The starting design is a helical minibinder of 79 residues, modelled against a holo-[acyl-carrier-protein] synthase from unclassified Actinomycetes.

Target sequence: MTVPPDLPALDLTVGSIRGVGIDLVQISRLDAALARQPSLQQRLFTAQEYESAHSLTAGQVEPVAQLAMFFAAKESVMKALGRGIDSMEFTEIEIGRATDTSWGLTLGGRAALLAGQVGVNTWHLSMTCTPAMAQALVLGLAV

Starting binder sequence: MEDKEELIEDIRELYDKLIKTLVELLGDREVSVESFMKLITEFMKSVIKDVPDFDEDELEKFVDELWEQAKEVIREAKS

Folding the sequences together gives this model.
């Protein structure tokens, strides 16, 4: 596998960007994991997120694709904070509607503490999918 | 194979959407070349981690294409 040459030291503290996270999730893999281990749903998603995926996607996005986008968003937050999956609970990161047309995220518990340590007070969240893949982009901002 | 080609096309579509989003978000902000490089690197790490069926030779070509696109985005953002 080839990747670009060594990157110079990134200075994400210049301006307002404190962290960045990007994640891709294969929708079928999440679907299979949830089917194989039903308790995983409650580990990964709040009840509000699960209900949102099933009611707010009427006819445009399948519920499992919406859940995959939520999961990608949560992994993107962890990446933006420079942490692995053991550093916070997935349910401490909650994706919800900020407006009728936009998504936002709310942090609690250890996730909120870590965001404070990084200096993040505002988040940008973008989620999208194809039939096979979900993608999330997260920017942690100091404004 | 046919499944691999569909997956590559989905990943290209996602990359195109990522680039459009970044142009919108960063069009009125100062963004360094280093910041874009980190974003592209994280995208590629996610492809490798979350899409294990991606062929190594196809990944190399894809990385080259993404890198060329990243340079174009940076050039447009500075103009």

The binder lays its first two helices across the target's strands. From helix 1, L14 rests among target L24, C129, T130, M133 and Q135, while D10 and K17 hydrogen-bond to target T130 and T128. From helix 2, L39 and F43 cover target V20, I22 and L24, and S46 hydrogen-bonds to target D23.

All structures and binding changes here are computed predictions, not observations. Each trial makes one or more swaps in the baseline, the best design so far, and is compared with it. Residues belong to the binder unless assigned to the target.

## Trial 1: E13D/L14F

In helix 1, E13 leans on target T130, and L14 sits among target L24, C129, T130, M133 and Q135. With E13D/L14F, the binder is predicted to bind much less strongly. No reliable pose emerges. An aromatic ring may be too bulky for the leucine's site, but this pair cannot separate the two swaps.

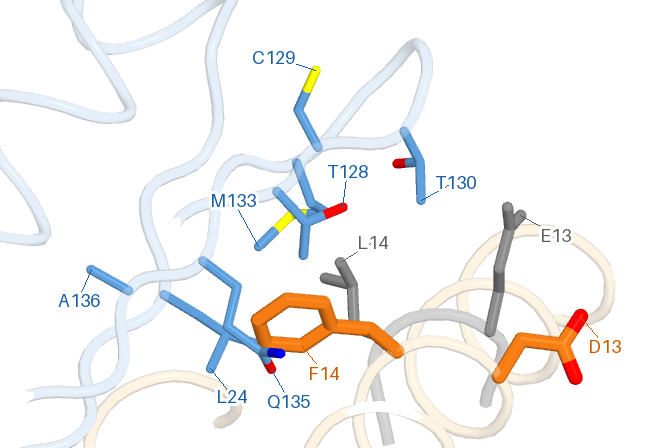
E13D/L14F overlaid on the baseline pose near target L24, T130, M133 and Q135, with old side chains gray, new ones orange and target residues blue. Only one of the repeated predictions is pictured each time, with dashes for its possible hydrogen bonds; the discussion ignores those that don't recur across predictions.

## Trial 2: M37I/E60D

Neither M37 in helix 2 nor E60 in helix 3 keeps steady contact with the target. M37I/E60D gives a far worse binder in the prediction, with no dependable placement. The contacts do not explain this, although isoleucine and aspartate both favor helices less than the residues they replace.

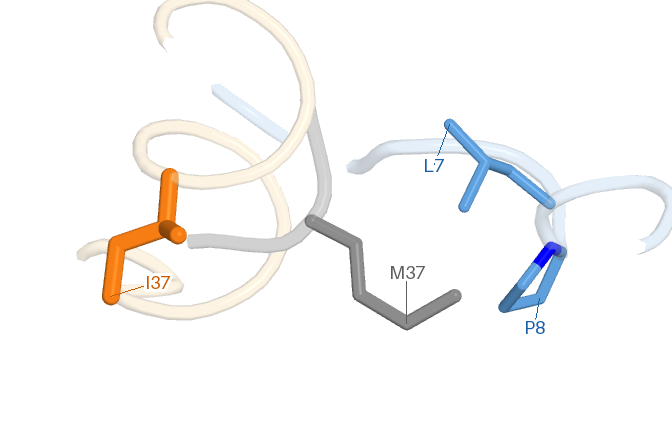
M37I overlaid on the baseline pose, with target L7 and P8.

## Trial 3: L14H/L18V

L14 lies against target L24, T130, M133 and their neighbors, and L18, one turn along, touches target I22 and L137. When L14H/L18V is made, predicted binding drops sharply. The model cannot place the variant with confidence. A polar ring and a shorter side chain could each weaken this hydrophobic patch.

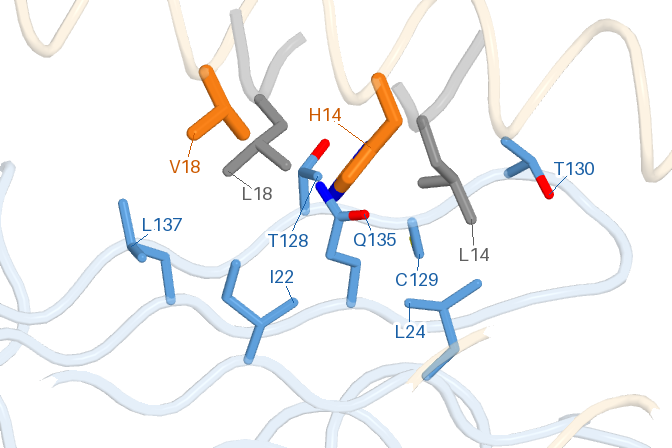
L14H/L18V overlaid on the baseline pose, with target residues including I22, L24, Q135 and L137.

## Trial 4: K17R/V51K

K17 in helix 1 hydrogen-bonds to target T128, while the loop residue V51 has no lasting contact. Edited by K17R/V51K, the binder is expected to bind more strongly, and both swaps enter the baseline.

R17 keeps the bond to target T128, lies against it and also bonds to the backbone of target C129. The binder shifts, and E2 gains hydrogen bonds to target Q26 and S28. Arginine's reach and extra donors plausibly suit an exposed strand backbone. K51 makes no steady contact, but neither swap is tested alone, so the credit stays with the pair.

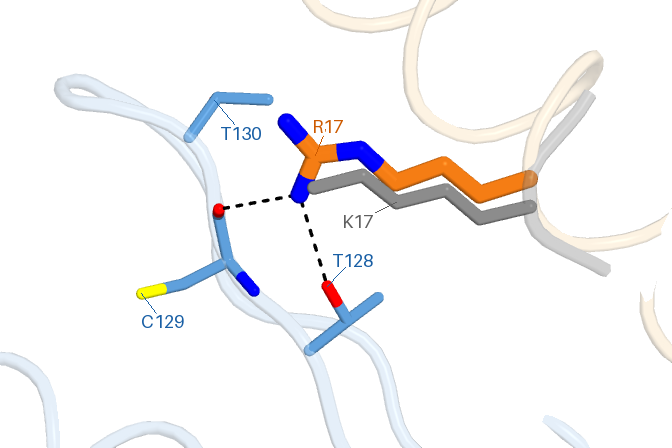
K17R with target T128, C129 and T130.

## Trial 5: L7K

L7, early in helix 1, only grazes target Q26 and M133 in this baseline. L7K yields a much poorer predicted binder, for which no trustworthy pose is found. Light as the contact is, a charged amine may be a poor substitute for leucine beside the target's methionine.

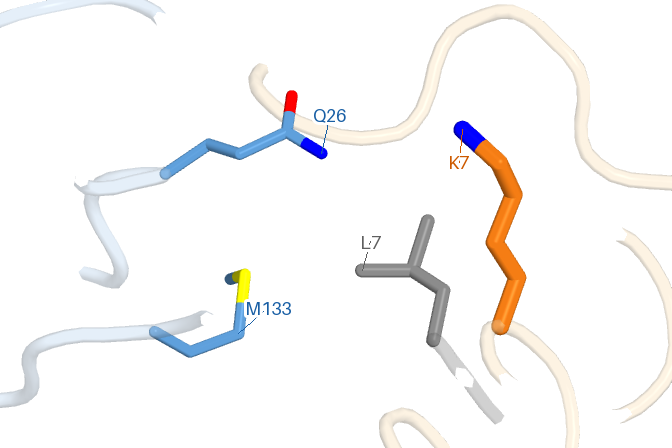
L7K overlaid on the baseline pose, with target Q26 and M133.

## Trial 6: L18Y

L18 in helix 1 rests on target I22. With L18Y, modelled binding goes down. The tyrosine reaches target L137 as well as I22, and the binder moves: L22 and L25 meet target L137 and L139, while L39 loses target L137. The larger ring may displace helix 2 from its seat, so that added contacts need not mean a better fit.

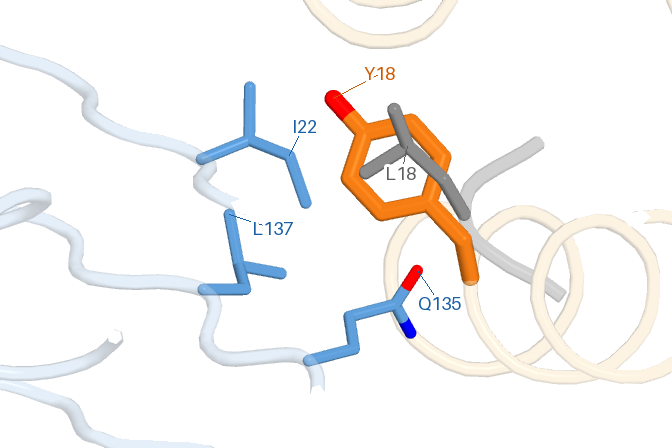
L18Y with target I22, Q135 and L137.

## Trial 7: V31L

V31, in the loop between the first two helices, brushes target I17 and L139. Carrying V31L, the binder is predicted to bind more strongly, and the swap is kept.

L31 itself only grazes target I17, but the binder resettles. E42 forms a salt bridge with target K79, S46 hydrogen-bonds to target D23, and E30 meets target L12, while L14 loses target C129. The benefit probably comes through this repositioning more than through the leucine's own contact.

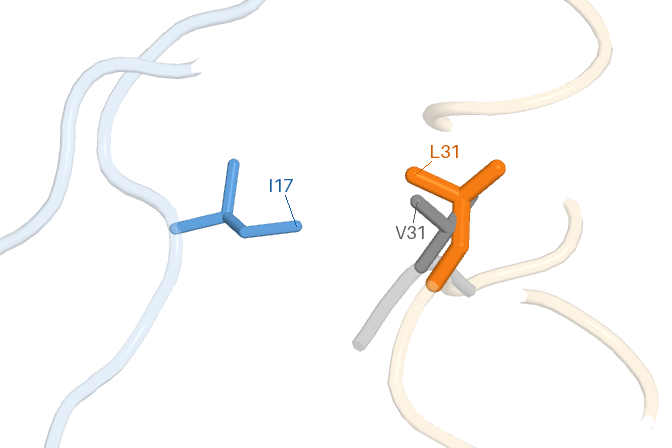
V31L beside target I17, with the previous binder overlaid on the new pose.

## Trial 8: T21P

T21 in helix 1 lies against target L7. T21P makes a far worse binder by prediction, and no convincing pose remains. Proline lacks the backbone NH needed within a helix and probably distorts the one carrying L14, R17 and L18.

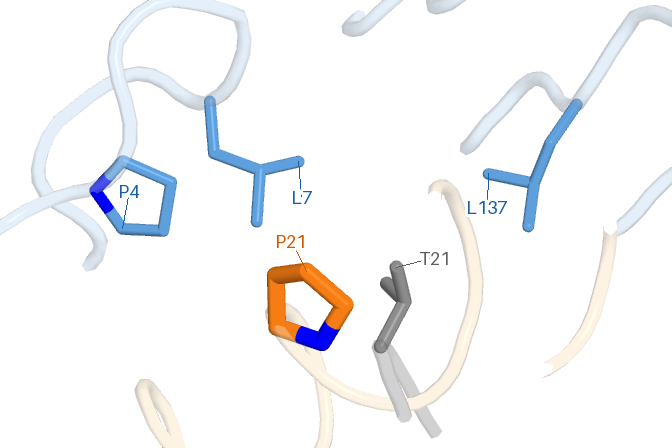
T21P with target P4, L7 and L137.

## Trial 9: E13D

E13 in helix 1 leans on target T130. If E13D is made alone, predicted binding stays about level, and the baseline is unchanged. D13 still touches target T130, although K51 loses a contact with target M133. The shorter acid seems adequate here, which points to L14F as the likelier cause of the loss in trial 1, albeit on an earlier baseline.

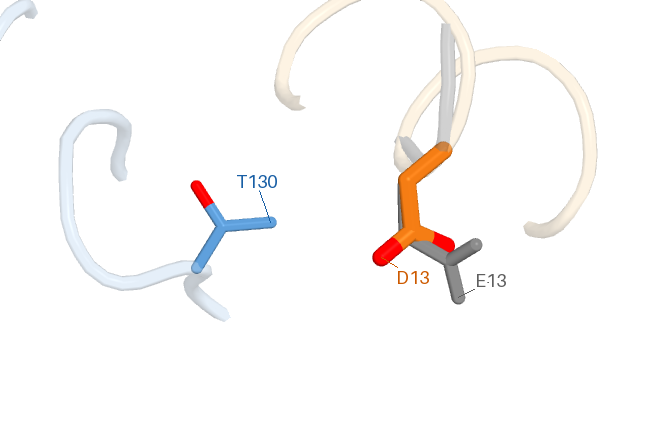
E13D with target T130.

## Trial 10: M44N

M44 in helix 2 has no persistent contact with the target. With M44N, the binder is expected to bind more strongly, and this variant becomes the baseline.

N44 also stays clear of the target. The binder adjusts so that L14 regains target C129, while E30 and K51 leave target L12 and M133. The effect appears indirect, and these contacts do not explain why asparagine helps.

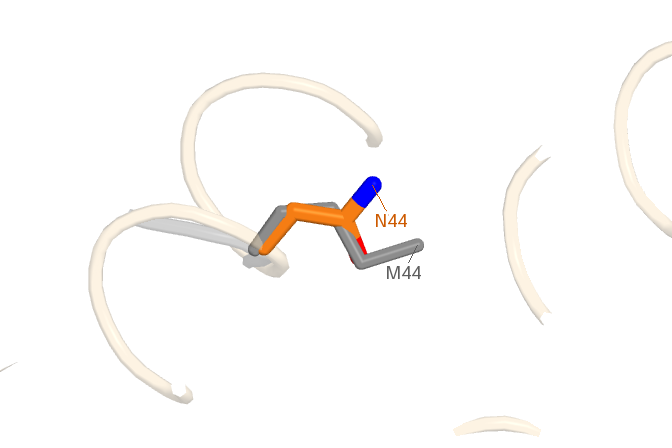
M44N, with the previous binder overlaid on the new pose and no target residue near enough to draw.

## Trial 11: L39R

L39 in helix 2 covers target V20, G21, I22 and L137. L39R produces a much weaker binder in the model, without a credible pose. Arginine would bring a charge onto a nonpolar surface with no obvious partner to offset it.

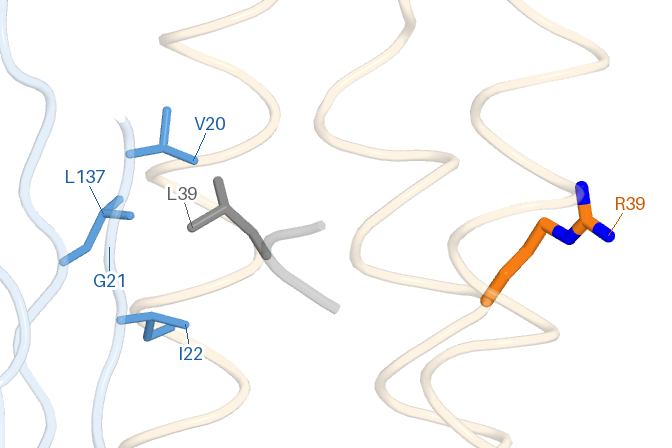
L39R overlaid on the baseline pose, with target V20, G21, I22 and L137.

## Trial 12: L7T

L7 now sits against target Q26 and M133. On making L7T, computed binding falls steeply. T7 retains only a glancing contact with target M133, and the binder shifts, bringing R17 against target T128. Since lysine also fares badly here, the position seems to need leucine's nonpolar bulk.

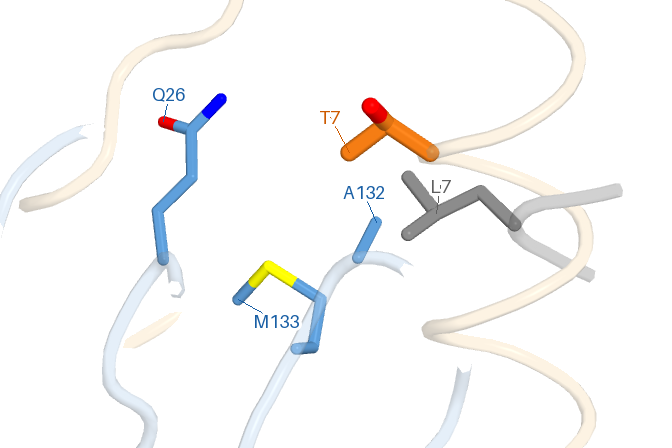
L7T with target Q26, A132 and M133.

## Trial 13: I11L/F36T

I11 in helix 1 contacts target L24 and M133, whereas F36 in helix 2 has no regular target partner. Edited by I11L/F36T, the binder is predicted to bind far less strongly.

L11 keeps target M133 but loses target L24, and T36 stays off the target. In the altered pose, S46 loses its bond to target D23, and D50 gains a backbone hydrogen bond to target R29. Either swap could be responsible.

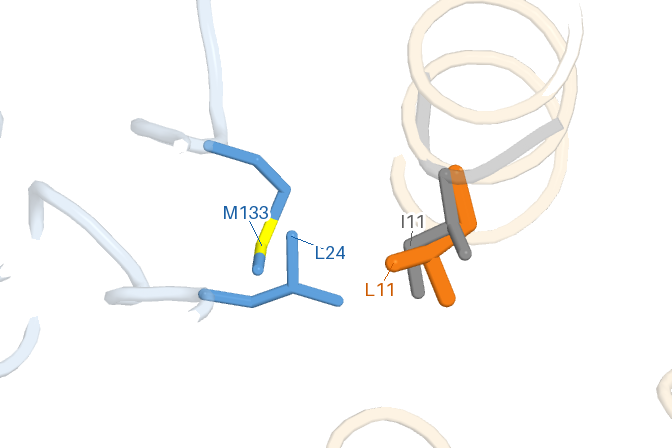
I11L with target L24 and M133.

## Trial 14: F36T

Here F36, which makes no sustained target contact, is swapped alone. F36T gives a far worse predicted binder. T36 gains no contact, yet the binder moves. The interface offers no explanation, but the phenylalanine may support the binder's own core in a way that a small polar residue cannot.

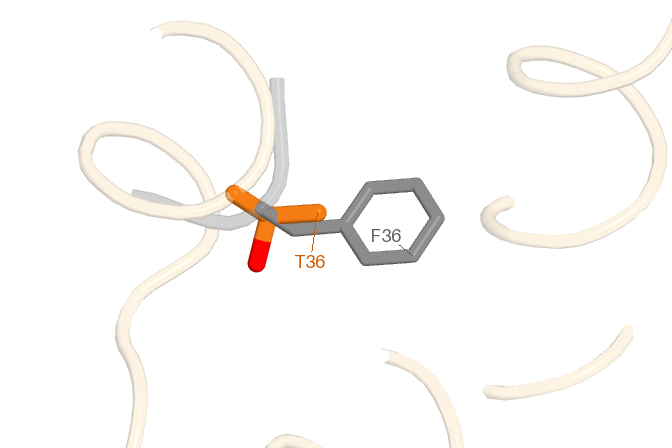
F36T, with no target residue near enough to draw.

## Trial 15: L22A

L22 in helix 1 lightly touches target L137. With L22A, predicted binding goes down sharply. A22 loses that contact, L39 comes away from target G21 and I22, and the salt bridge from E42 to target K79 breaks. New contacts from D10, L14 and L31 do not compensate. Because the losses fall on helix 2, L22 may help brace that helix in place.

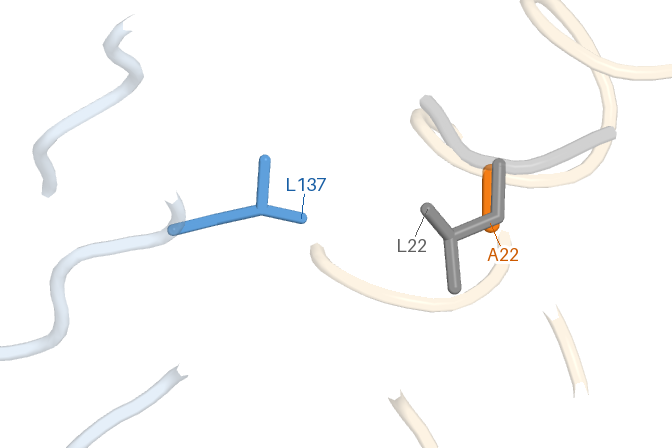
L22A with target L137.

## Trial 16: T21P

In the current baseline, T21 just brushes target L137. Given T21P, the binder is again expected to bind much less strongly, and its placement is unresolved. The same result on two baselines supports disruption of helix 1 as the cause.

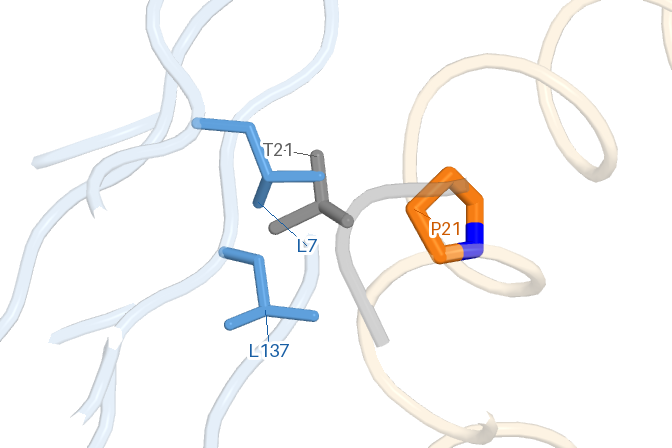
T21P with target L7 and L137.

## Trial 17: F43R

F43 in helix 2 lies over target I22 and L24. F43R makes a much worse binder in the prediction. R43 leaves both residues and only skims target L7, V20 and K79. As the binder moves, K38 loses target V20 and L39 loses target G21 and L137, despite some gains along helix 1. Trading the ring for a charge probably removes a hydrophobic anchor for helix 2.

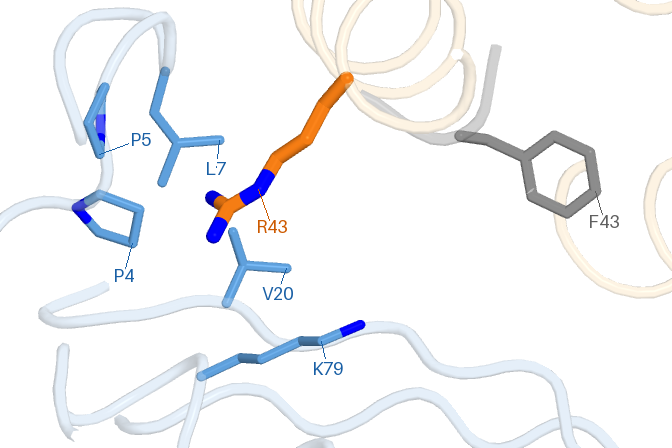
F43R near target L7, V20 and K79, with the baseline binder overlaid on the new pose.

## Trial 18: I11L

I11, which contacts target L24 and M133, is now swapped alone. With I11L, modelled binding drops steeply. L11 touches both residues only faintly, the binder is displaced, and E42 loses its salt bridge to target K79. The two side chains match in size, so isoleucine's branching near the backbone is the likely requirement. Each swap of trial 13 is thus damaging by itself.

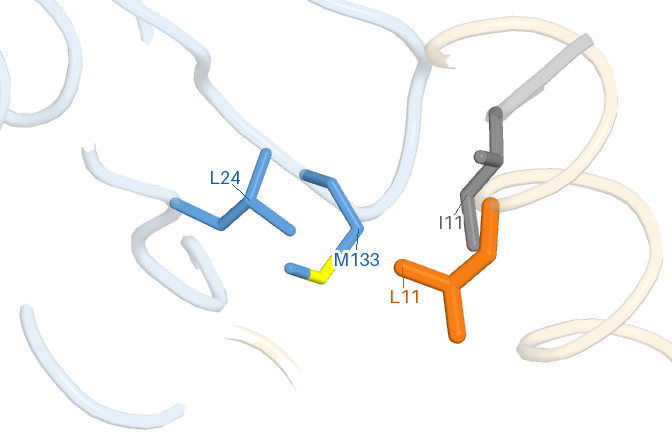
I11L with target L24 and M133.

## Trial 19: T21A

T21 in helix 1 makes only slight contact with target L137. Edited by T21A, the binder is predicted to bind less strongly.

A21 grazes target S126 and L137. In the shifted pose, L14, R17 and L22 gain contacts, but L7 loses target Q26 and D10 loses target A132, including the bond to its backbone. Alanine suits helices, which may explain why it costs less than proline, while the remaining loss suggests that threonine helps set how helix 1 lies.

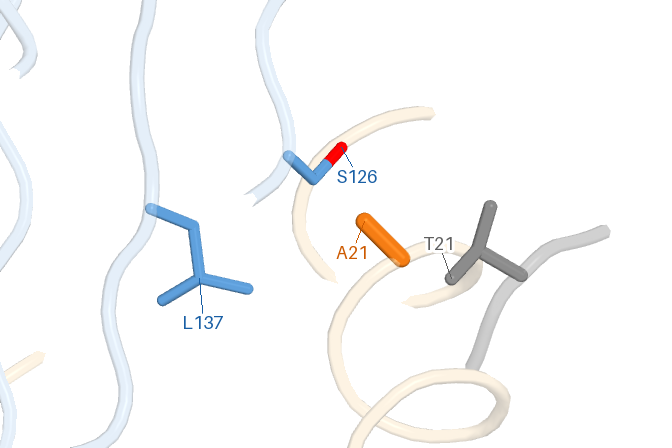
T21A with target S126 and L137.

## What the target wants

The best design is the baseline reached in trial 10. It carries K17R/V31L/M44N/V51K and is predicted to bind far better than the start, with a confidently modelled interface.

Final binder sequence: MEDKEELIEDIRELYDRLIKTLVELLGDRELSVESFMKLITEFNKSVIKDKPDFDEDELEKFVDELWEQAKEVIREAKS

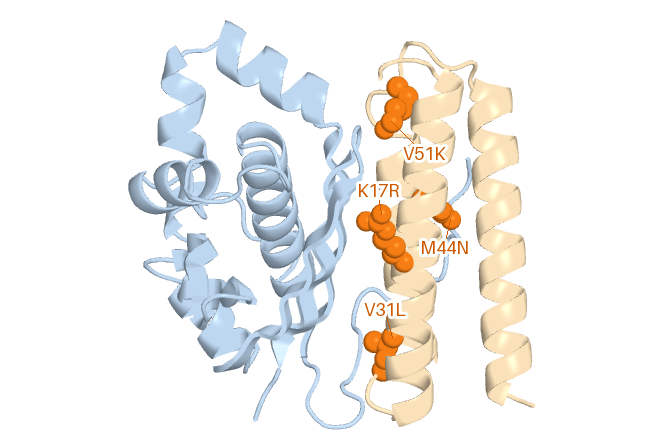
The whole final complex, with the target pale blue, the binder pale orange and the side chains that differ from the start as orange spheres.

The predictions favor a closely fitted hydrophobic face over target V20, I22, L24, M133 and L137. Helix 1 supplies L7, I11, L14 and L18, and helix 2 supplies L39 and F43. Shape appears to matter as much as hydrophobicity, with isoleucine preferred to leucine at 11 and leucine to tyrosine at 18. The case for leucine at 14 rests on paired swaps.

Polar contacts border this face: E2 with target Q26 and S28, D10 with target T130 and A132, R17 with target T128 and C129, E42 with target K79, and S46 with target D23. Of these positions only 17 is varied, and arginine is favored there in combination with K51. Either acid serves at 13. Among residues with little or no target contact, the predictions favor L31 and N44 and the retention of T21, L22 and F36.

They disfavor charge at 7, 39 and 43, smaller side chains at 7, 21, 22 and 36, and proline within helix 1.